Designing a minibinder for a HIT family protein

The target is a HIT (histidine triad) family protein from Actinomycetes.

Target sequence: MTNIDVPVWDPCPFCQYLSGEREYSILWRDERVAILVTREQRGKSHVLVIPTAHKETVLALTDEESARLMVAVRQVAKAIVESSNSTAISIWQNNGLLADQKVPHVHFHVAGALDGGGTRRGEVRELSVADTEKIKEVLLDFFSID

Starting binder, 65 residues: RRYRFEPWDDPDAIRAFLRLLLRINAARGDDDDIAAENARIRRYLPAIDNDDPDFDLRTVFNFLI

The target's site is mostly loops, including D5 to D10, T38 to R42, L97 to V103 and R121 to E126, alongside helical P13 to Y17 and strand residues L48 and H109. All structures and binding effects here are computed, and would need confirming by experiment.

Every edit is in the binder, and each mutant is compared with the baseline, the best design so far. The first baseline is the starting binder, which has no dependable modelled position on the target.

1. F17L+E37S+F61Y changes one residue in each of the binder's three helices, none with established contacts. Would you call this a predicted gain or loss for binding?

Result: Seemingly a loss. Two side chains shrink and a ring gains a hydroxyl, but the binder still finds no definite place, so contacts cannot explain the decline.

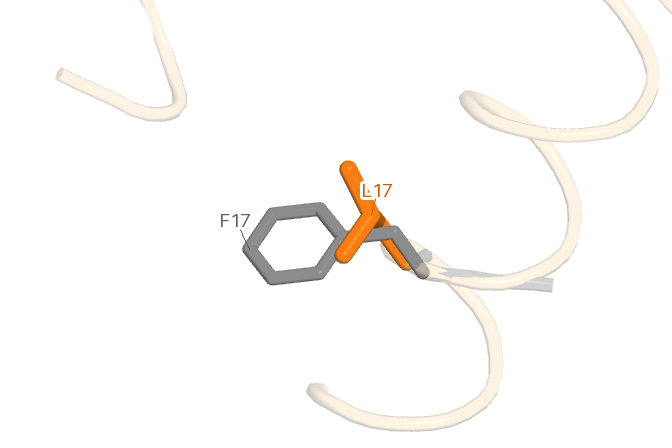
F17L, overlaid with no target residue near enough to draw; close-ups show old side chains in gray, new ones in orange and target residues in blue. These views use one predicted model apiece and draw its polar contacts as dashes; the text counts only contacts that most of the models share.

2. F17M trades a rigid ring in helix 1, with no known partner, for a flexible hydrophobic chain. Is predicted binding better, or not?

Result: It's worse. The placement stays uncertain, leaving the cause unclear.

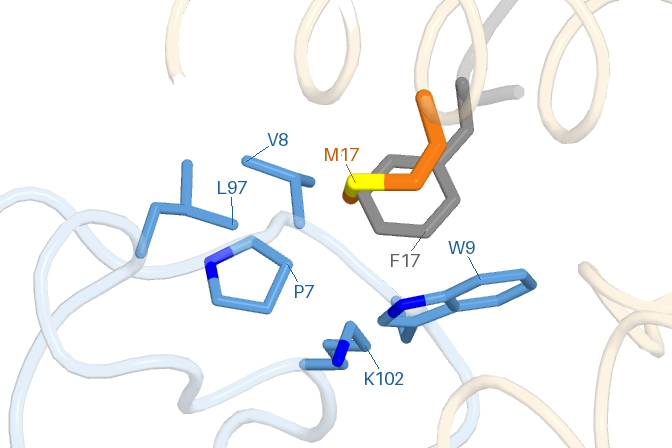
F17M with target P7, V8, W9, L97 and K102.

3. E37Q+R40D+F63L neutralizes one charge and reverses another in helix 2, and removes a ring from helix 3. Their partners are unknown. Is this mutant predicted to bind more strongly?

Result: No, it is predicted to bind more weakly. No trustworthy interface emerges to show which edit matters.

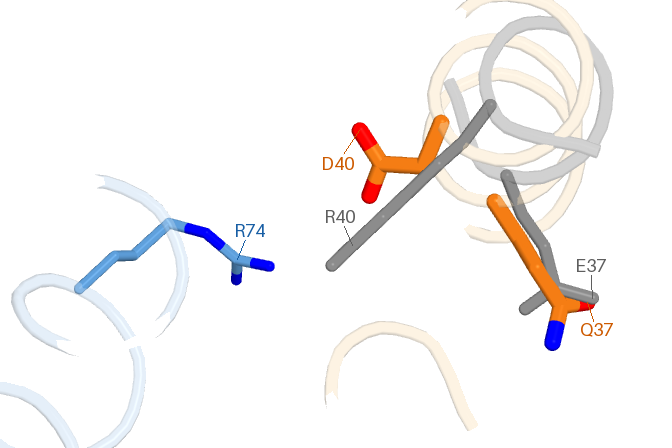
R40D and E37Q, overlaid, with target R74.

4. R4Y replaces a positive loop residue, with no assigned contacts, by an aromatic one. What do you predict for complex formation?

Result: It is predicted to be disfavoured. The complex remains too poorly defined to suggest why.

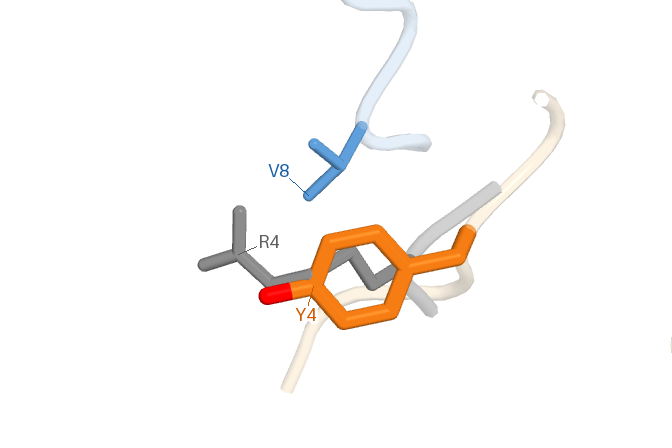
R4Y with target V8.

5. I24M+E37A puts an unbranched side chain in helix 1 and removes an acid from helix 2. Neither old residue has a reliable partner. Would this hurt how the binder sticks?

Result: Yes, it's predicted to hurt, though the binder's position is again unresolved and offers no explanation.

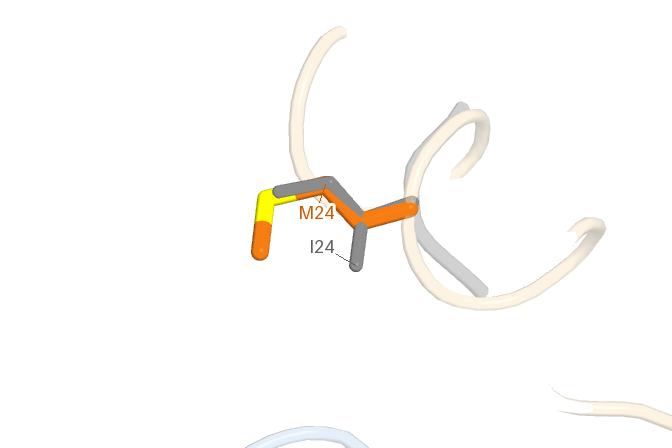
I24M, overlaid, with no target residue near enough to draw.

6. P7F+E37A+R58D replaces a loop proline with an aromatic residue, removes the same acid and reverses a charge in helix 3, all at positions without known contacts. Is the interaction likely to be reinforced?

Result: No, it is predicted to be undermined, with no credible arrangement to interpret.

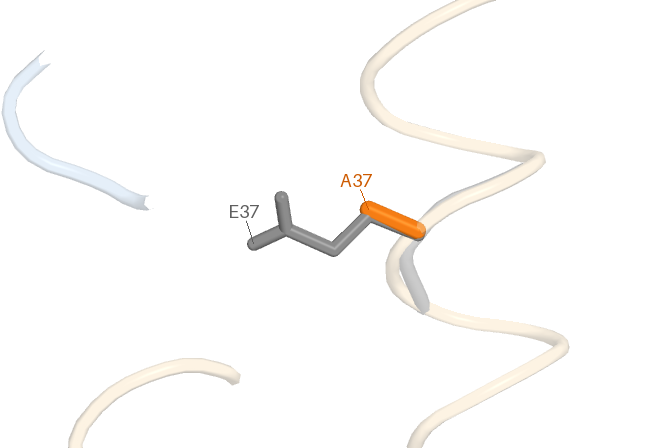
E37A, overlaid, with no target residue near enough to draw.

7. D9S+R58D+L64E removes an acid from a loop and adds two to helix 3, where the old residues' partners are undetermined. In your view, is this a gain or a loss?

Result: A predicted loss. The binder still fails to settle, so the cause is open and the starting design remains the baseline.

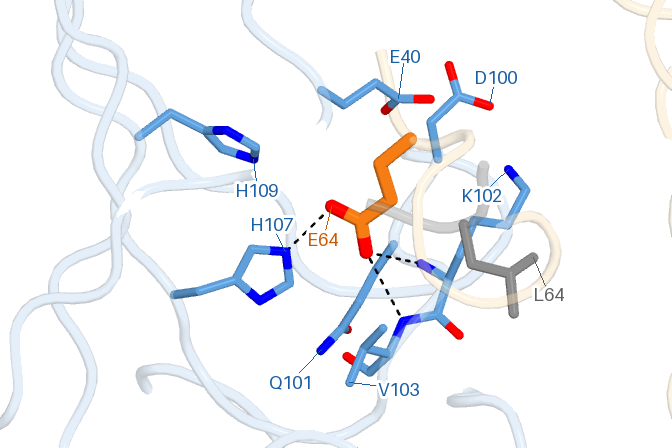
L64E, overlaid, with target E40, D100, Q101, K102, V103, H107 and H109.

8. E6G removes an acidic side chain, with no defined contacts, from the binder's opening loop. Is predicted binding better, or not?

Result: Better, yes, and E6G enters the baseline. The binder now takes a well-defined position, with G6 just grazing target W9 and D10. Glycine may let the loop bend against the target, and losing the acid may relieve repulsion from target D10.

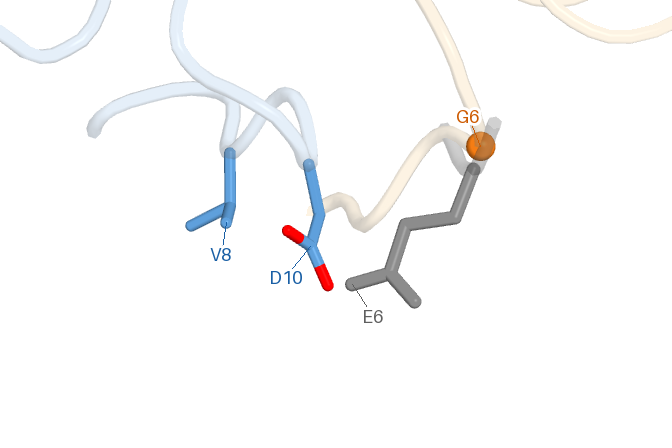
E6G with target V8 and D10.

9. F17G+D33K+E37K removes a ring resting on target P7, W9, L97 and K102, and reverses two acids: binder D33 forms a salt bridge with target R121, and binder E37 with target K102. Is this mutant predicted to bind more strongly?

Result: No, it is predicted to bind far more weakly, and the defined placement vanishes. Glycine probably leaves a cavity and loosens the helix, while the lysines would face positive charges. These costs cannot be separated.

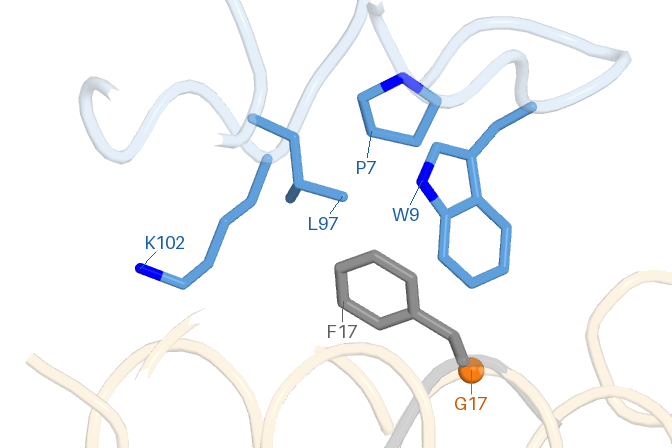
F17G, overlaid, with target P7, W9, L97 and K102.

10. Consider W8S+R43Y. Binder W8 lies against target W9, P13, Q16 and R22 and hydrogen-bonds to Q16, while binder R43 forms a salt bridge with target E123. What do you predict for complex formation?

Result: It is predicted to be strongly disfavoured, and the binder's position becomes uncertain again. Serine offers little hydrophobic surface and tyrosine lacks a positive charge, so either edit could be responsible.

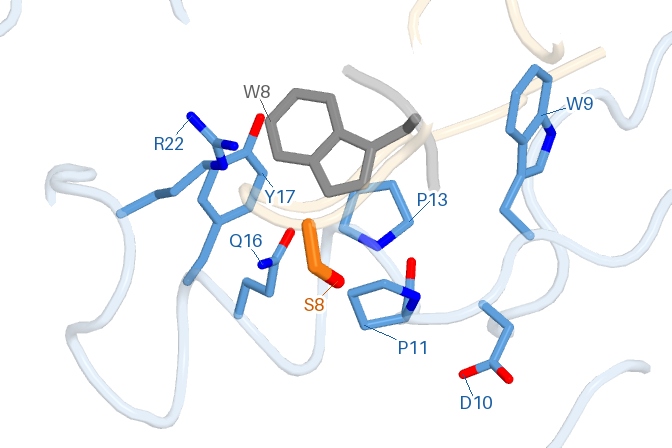
W8S, overlaid, with target W9, D10, P11, P13, Q16, Y17 and R22.

11. Next comes F17M+R28K+R58E. Binder F17 covers target P7, W9, L97 and K102, binder R28 pairs with target D100, and binder R58 only brushes target E126. Would these edits hurt how the binder sticks?

Result: No, they are predicted to help greatly, and all three join the baseline. Binder M17 keeps the ring's partners except L97, and K28 keeps the bridge to target D100. Binder E58 forms a salt bridge with target R22 and a hydrogen bond to target Y17. Elsewhere, binder T59 meets target E126 and the backbone of binder I65 hydrogen-bonds to target H109. Binder D9 loses its bridge to target R22, and the backbone of binder F63 its bond to target E40.

An acid suits a position facing arginine, but no edit is isolated here. F17M alone and both mutants containing R58D fared worse before E6G, so context probably matters.

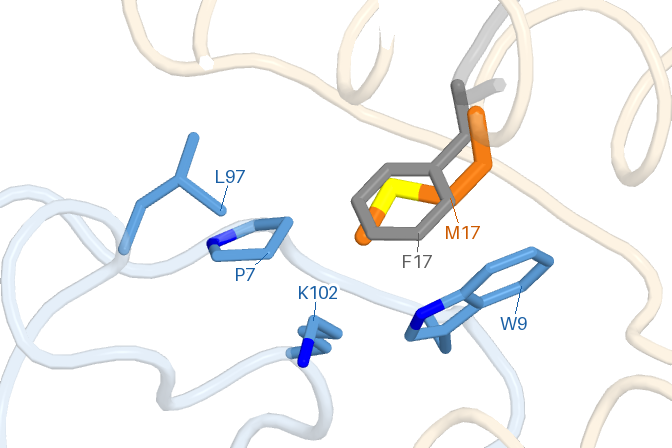
F17M with target P7, W9, L97 and K102.

12. W8I+F61L replaces two aromatic side chains with smaller aliphatic ones. In this baseline, binder W8 leans on target R22 and binder F61 on target P13. Is the interaction likely to be reinforced?

Result: Yes, it is predicted to be reinforced, and both edits are kept. Binder I8 nestles against target W9 and P13, and binder L61 against target P13, Y17 and R22. Binder G6 gains a backbone hydrogen bond with target D10, binder D9 regains target R22, and binder E58 lies closer along that arginine. The links from binder E37 to target K102 and binder E58 to target Y17 disappear. The smaller pair may fit better around target P13, with isoleucine preserving hydrophobic contact that serine could not.

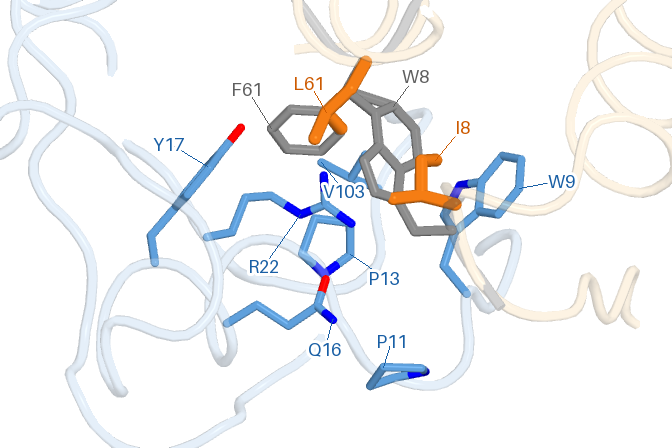
F61L and W8I with target W9, P11, P13, Q16, Y17, R22 and V103.

13. R1N+R40Y neutralizes two arginines. Binder R1 hardly reaches target D5, while binder R40 bridges to target E40, rests on target E123 and sits near the like charge of target R42. Would you call this a gain or a loss?

Result: A predicted loss. Binder N1 has no lasting contact, and Y40 lies on target G122 and E123, hydrogen-bonding to the latter's backbone. Binder E37 and F63 recover their links to target K102 and E40. Losing the arginine's salt bridge may outweigh all this, though R1N could contribute.

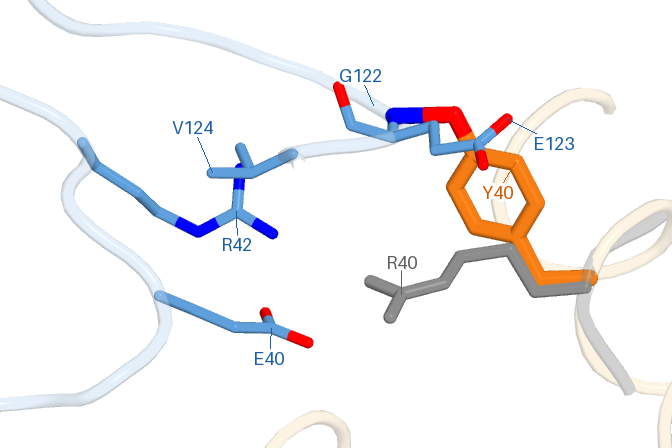
R40Y with target E40, R42, G122, E123 and V124.

14. L64F enlarges a helix 3 residue that sits against target W9 and K102. Is predicted binding better, or not?

Result: Not better; it is about the same, so the baseline stands. The ring touches the same partners, while the backbone of binder I65 loses a hydrogen bond to target H107. This spot seems to accept either hydrophobic side chain.

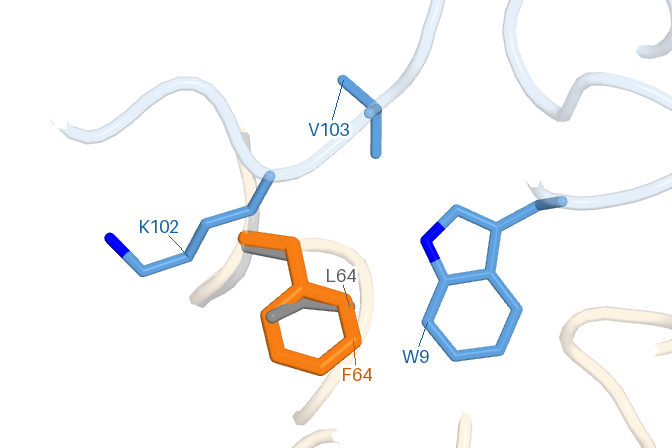
L64F with target W9, K102 and V103.

15. L20F+D33E enlarges binder L20, which touches target L97, and lengthens binder D33, which pairs with target R121. Is this mutant predicted to bind more strongly?

Result: No, it is predicted to bind more weakly. Both partners remain, binder E33 adds packing against target R121, and binder E37 regains target K102. However, binder G6 loses its backbone bond with target D10. The extra bulk may nudge the binder out of alignment.

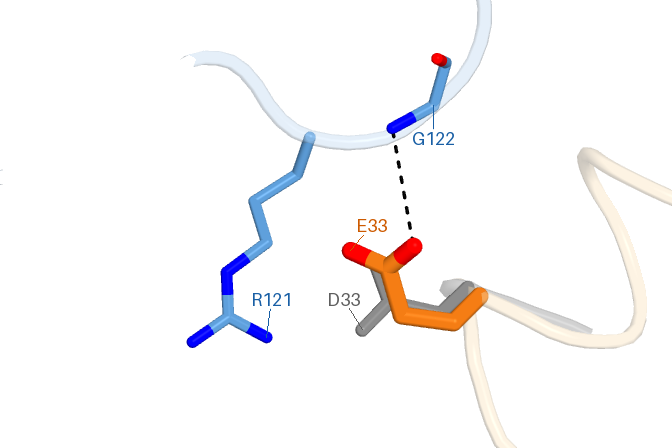
D33E with target R121 and G122.

16. In R4Y+P7S+L64F, binder R4 skims target V8, binder P7 rests on target P11, and binder L64 meets target W9 and K102. What do you predict for complex formation?

Result: It is predicted to be favoured, and all three edits are kept. Binder Y4 packs against target V8, S7 lightly touches target W9 and D10, and F64 keeps the leucine's partners. Binder L61 loses target Y17, and binder I65 its bond to target H107. Since L64F alone changes little, the gain probably involves the loop edits, perhaps through better cover for target V8 or a freer backbone. R4Y fared worse on the starting design, so any benefit seems to depend on the other edits.

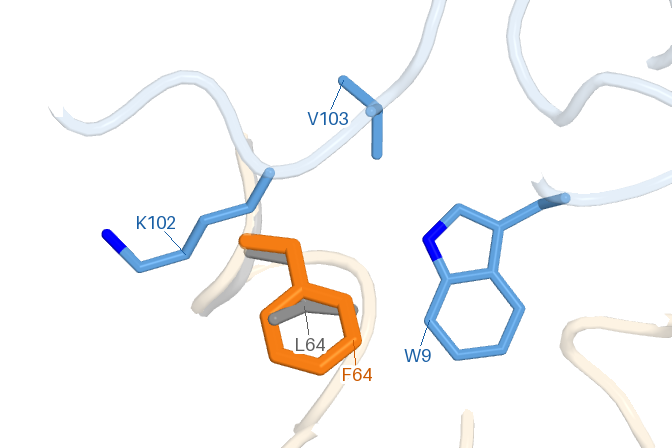
L64F with target W9, K102 and V103.

This mutant is the best design overall, with a confidently modelled interface and far better predicted binding than the start. It carries R4Y+E6G+P7S+W8I+F17M+R28K+R58E+F61L+L64F.

Final binder: RRYYFGSIDDPDAIRAMLRLLLRINAAKGDDDDIAAENARIRRYLPAIDNDDPDFDLETVLNFFI

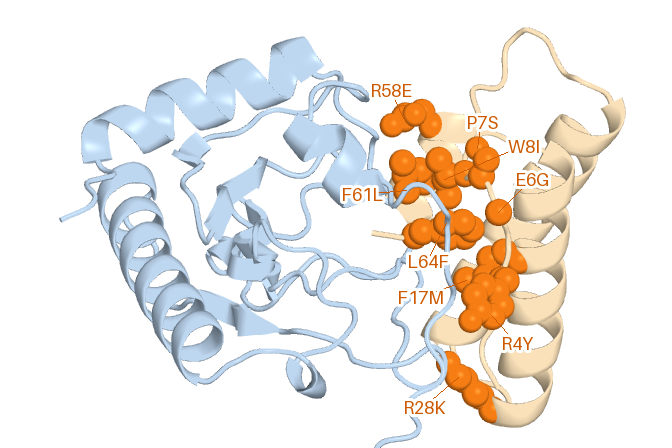
The final complex, with the target pale blue, the binder pale orange and side chains changed from the start as orange spheres.

What does this target want? The predictions favor a binder loop that pairs backbone to backbone with the target: binder Y3 and F5 with target V8, and glycine at binder position 6, the one edit that helps on its own, with target D10.

They also favor hydrophobic cover. Binder F5, I8, I14, M17 and F64 surround target W9, binder L20 and I24 meet target L97, binder I8 and L61 share target P13, and binder I65 reaches target F14, Y17 and L48.

Around these, the models favor matched charges: acids at binder 9 and 58 for target R22 and at 33 for R121, and bases at binder 2, 28, 40 and 43 for target E56, D100, E40 and E123 respectively. Binder T59 and N62 add hydrogen bonds to target E126.

The predictions argue against tiny residues at binder 8 and 17, positive charges at 33 and 37, tyrosine at 40 or 43, and enlarging 20 and 33 together, although each warning comes from combined edits.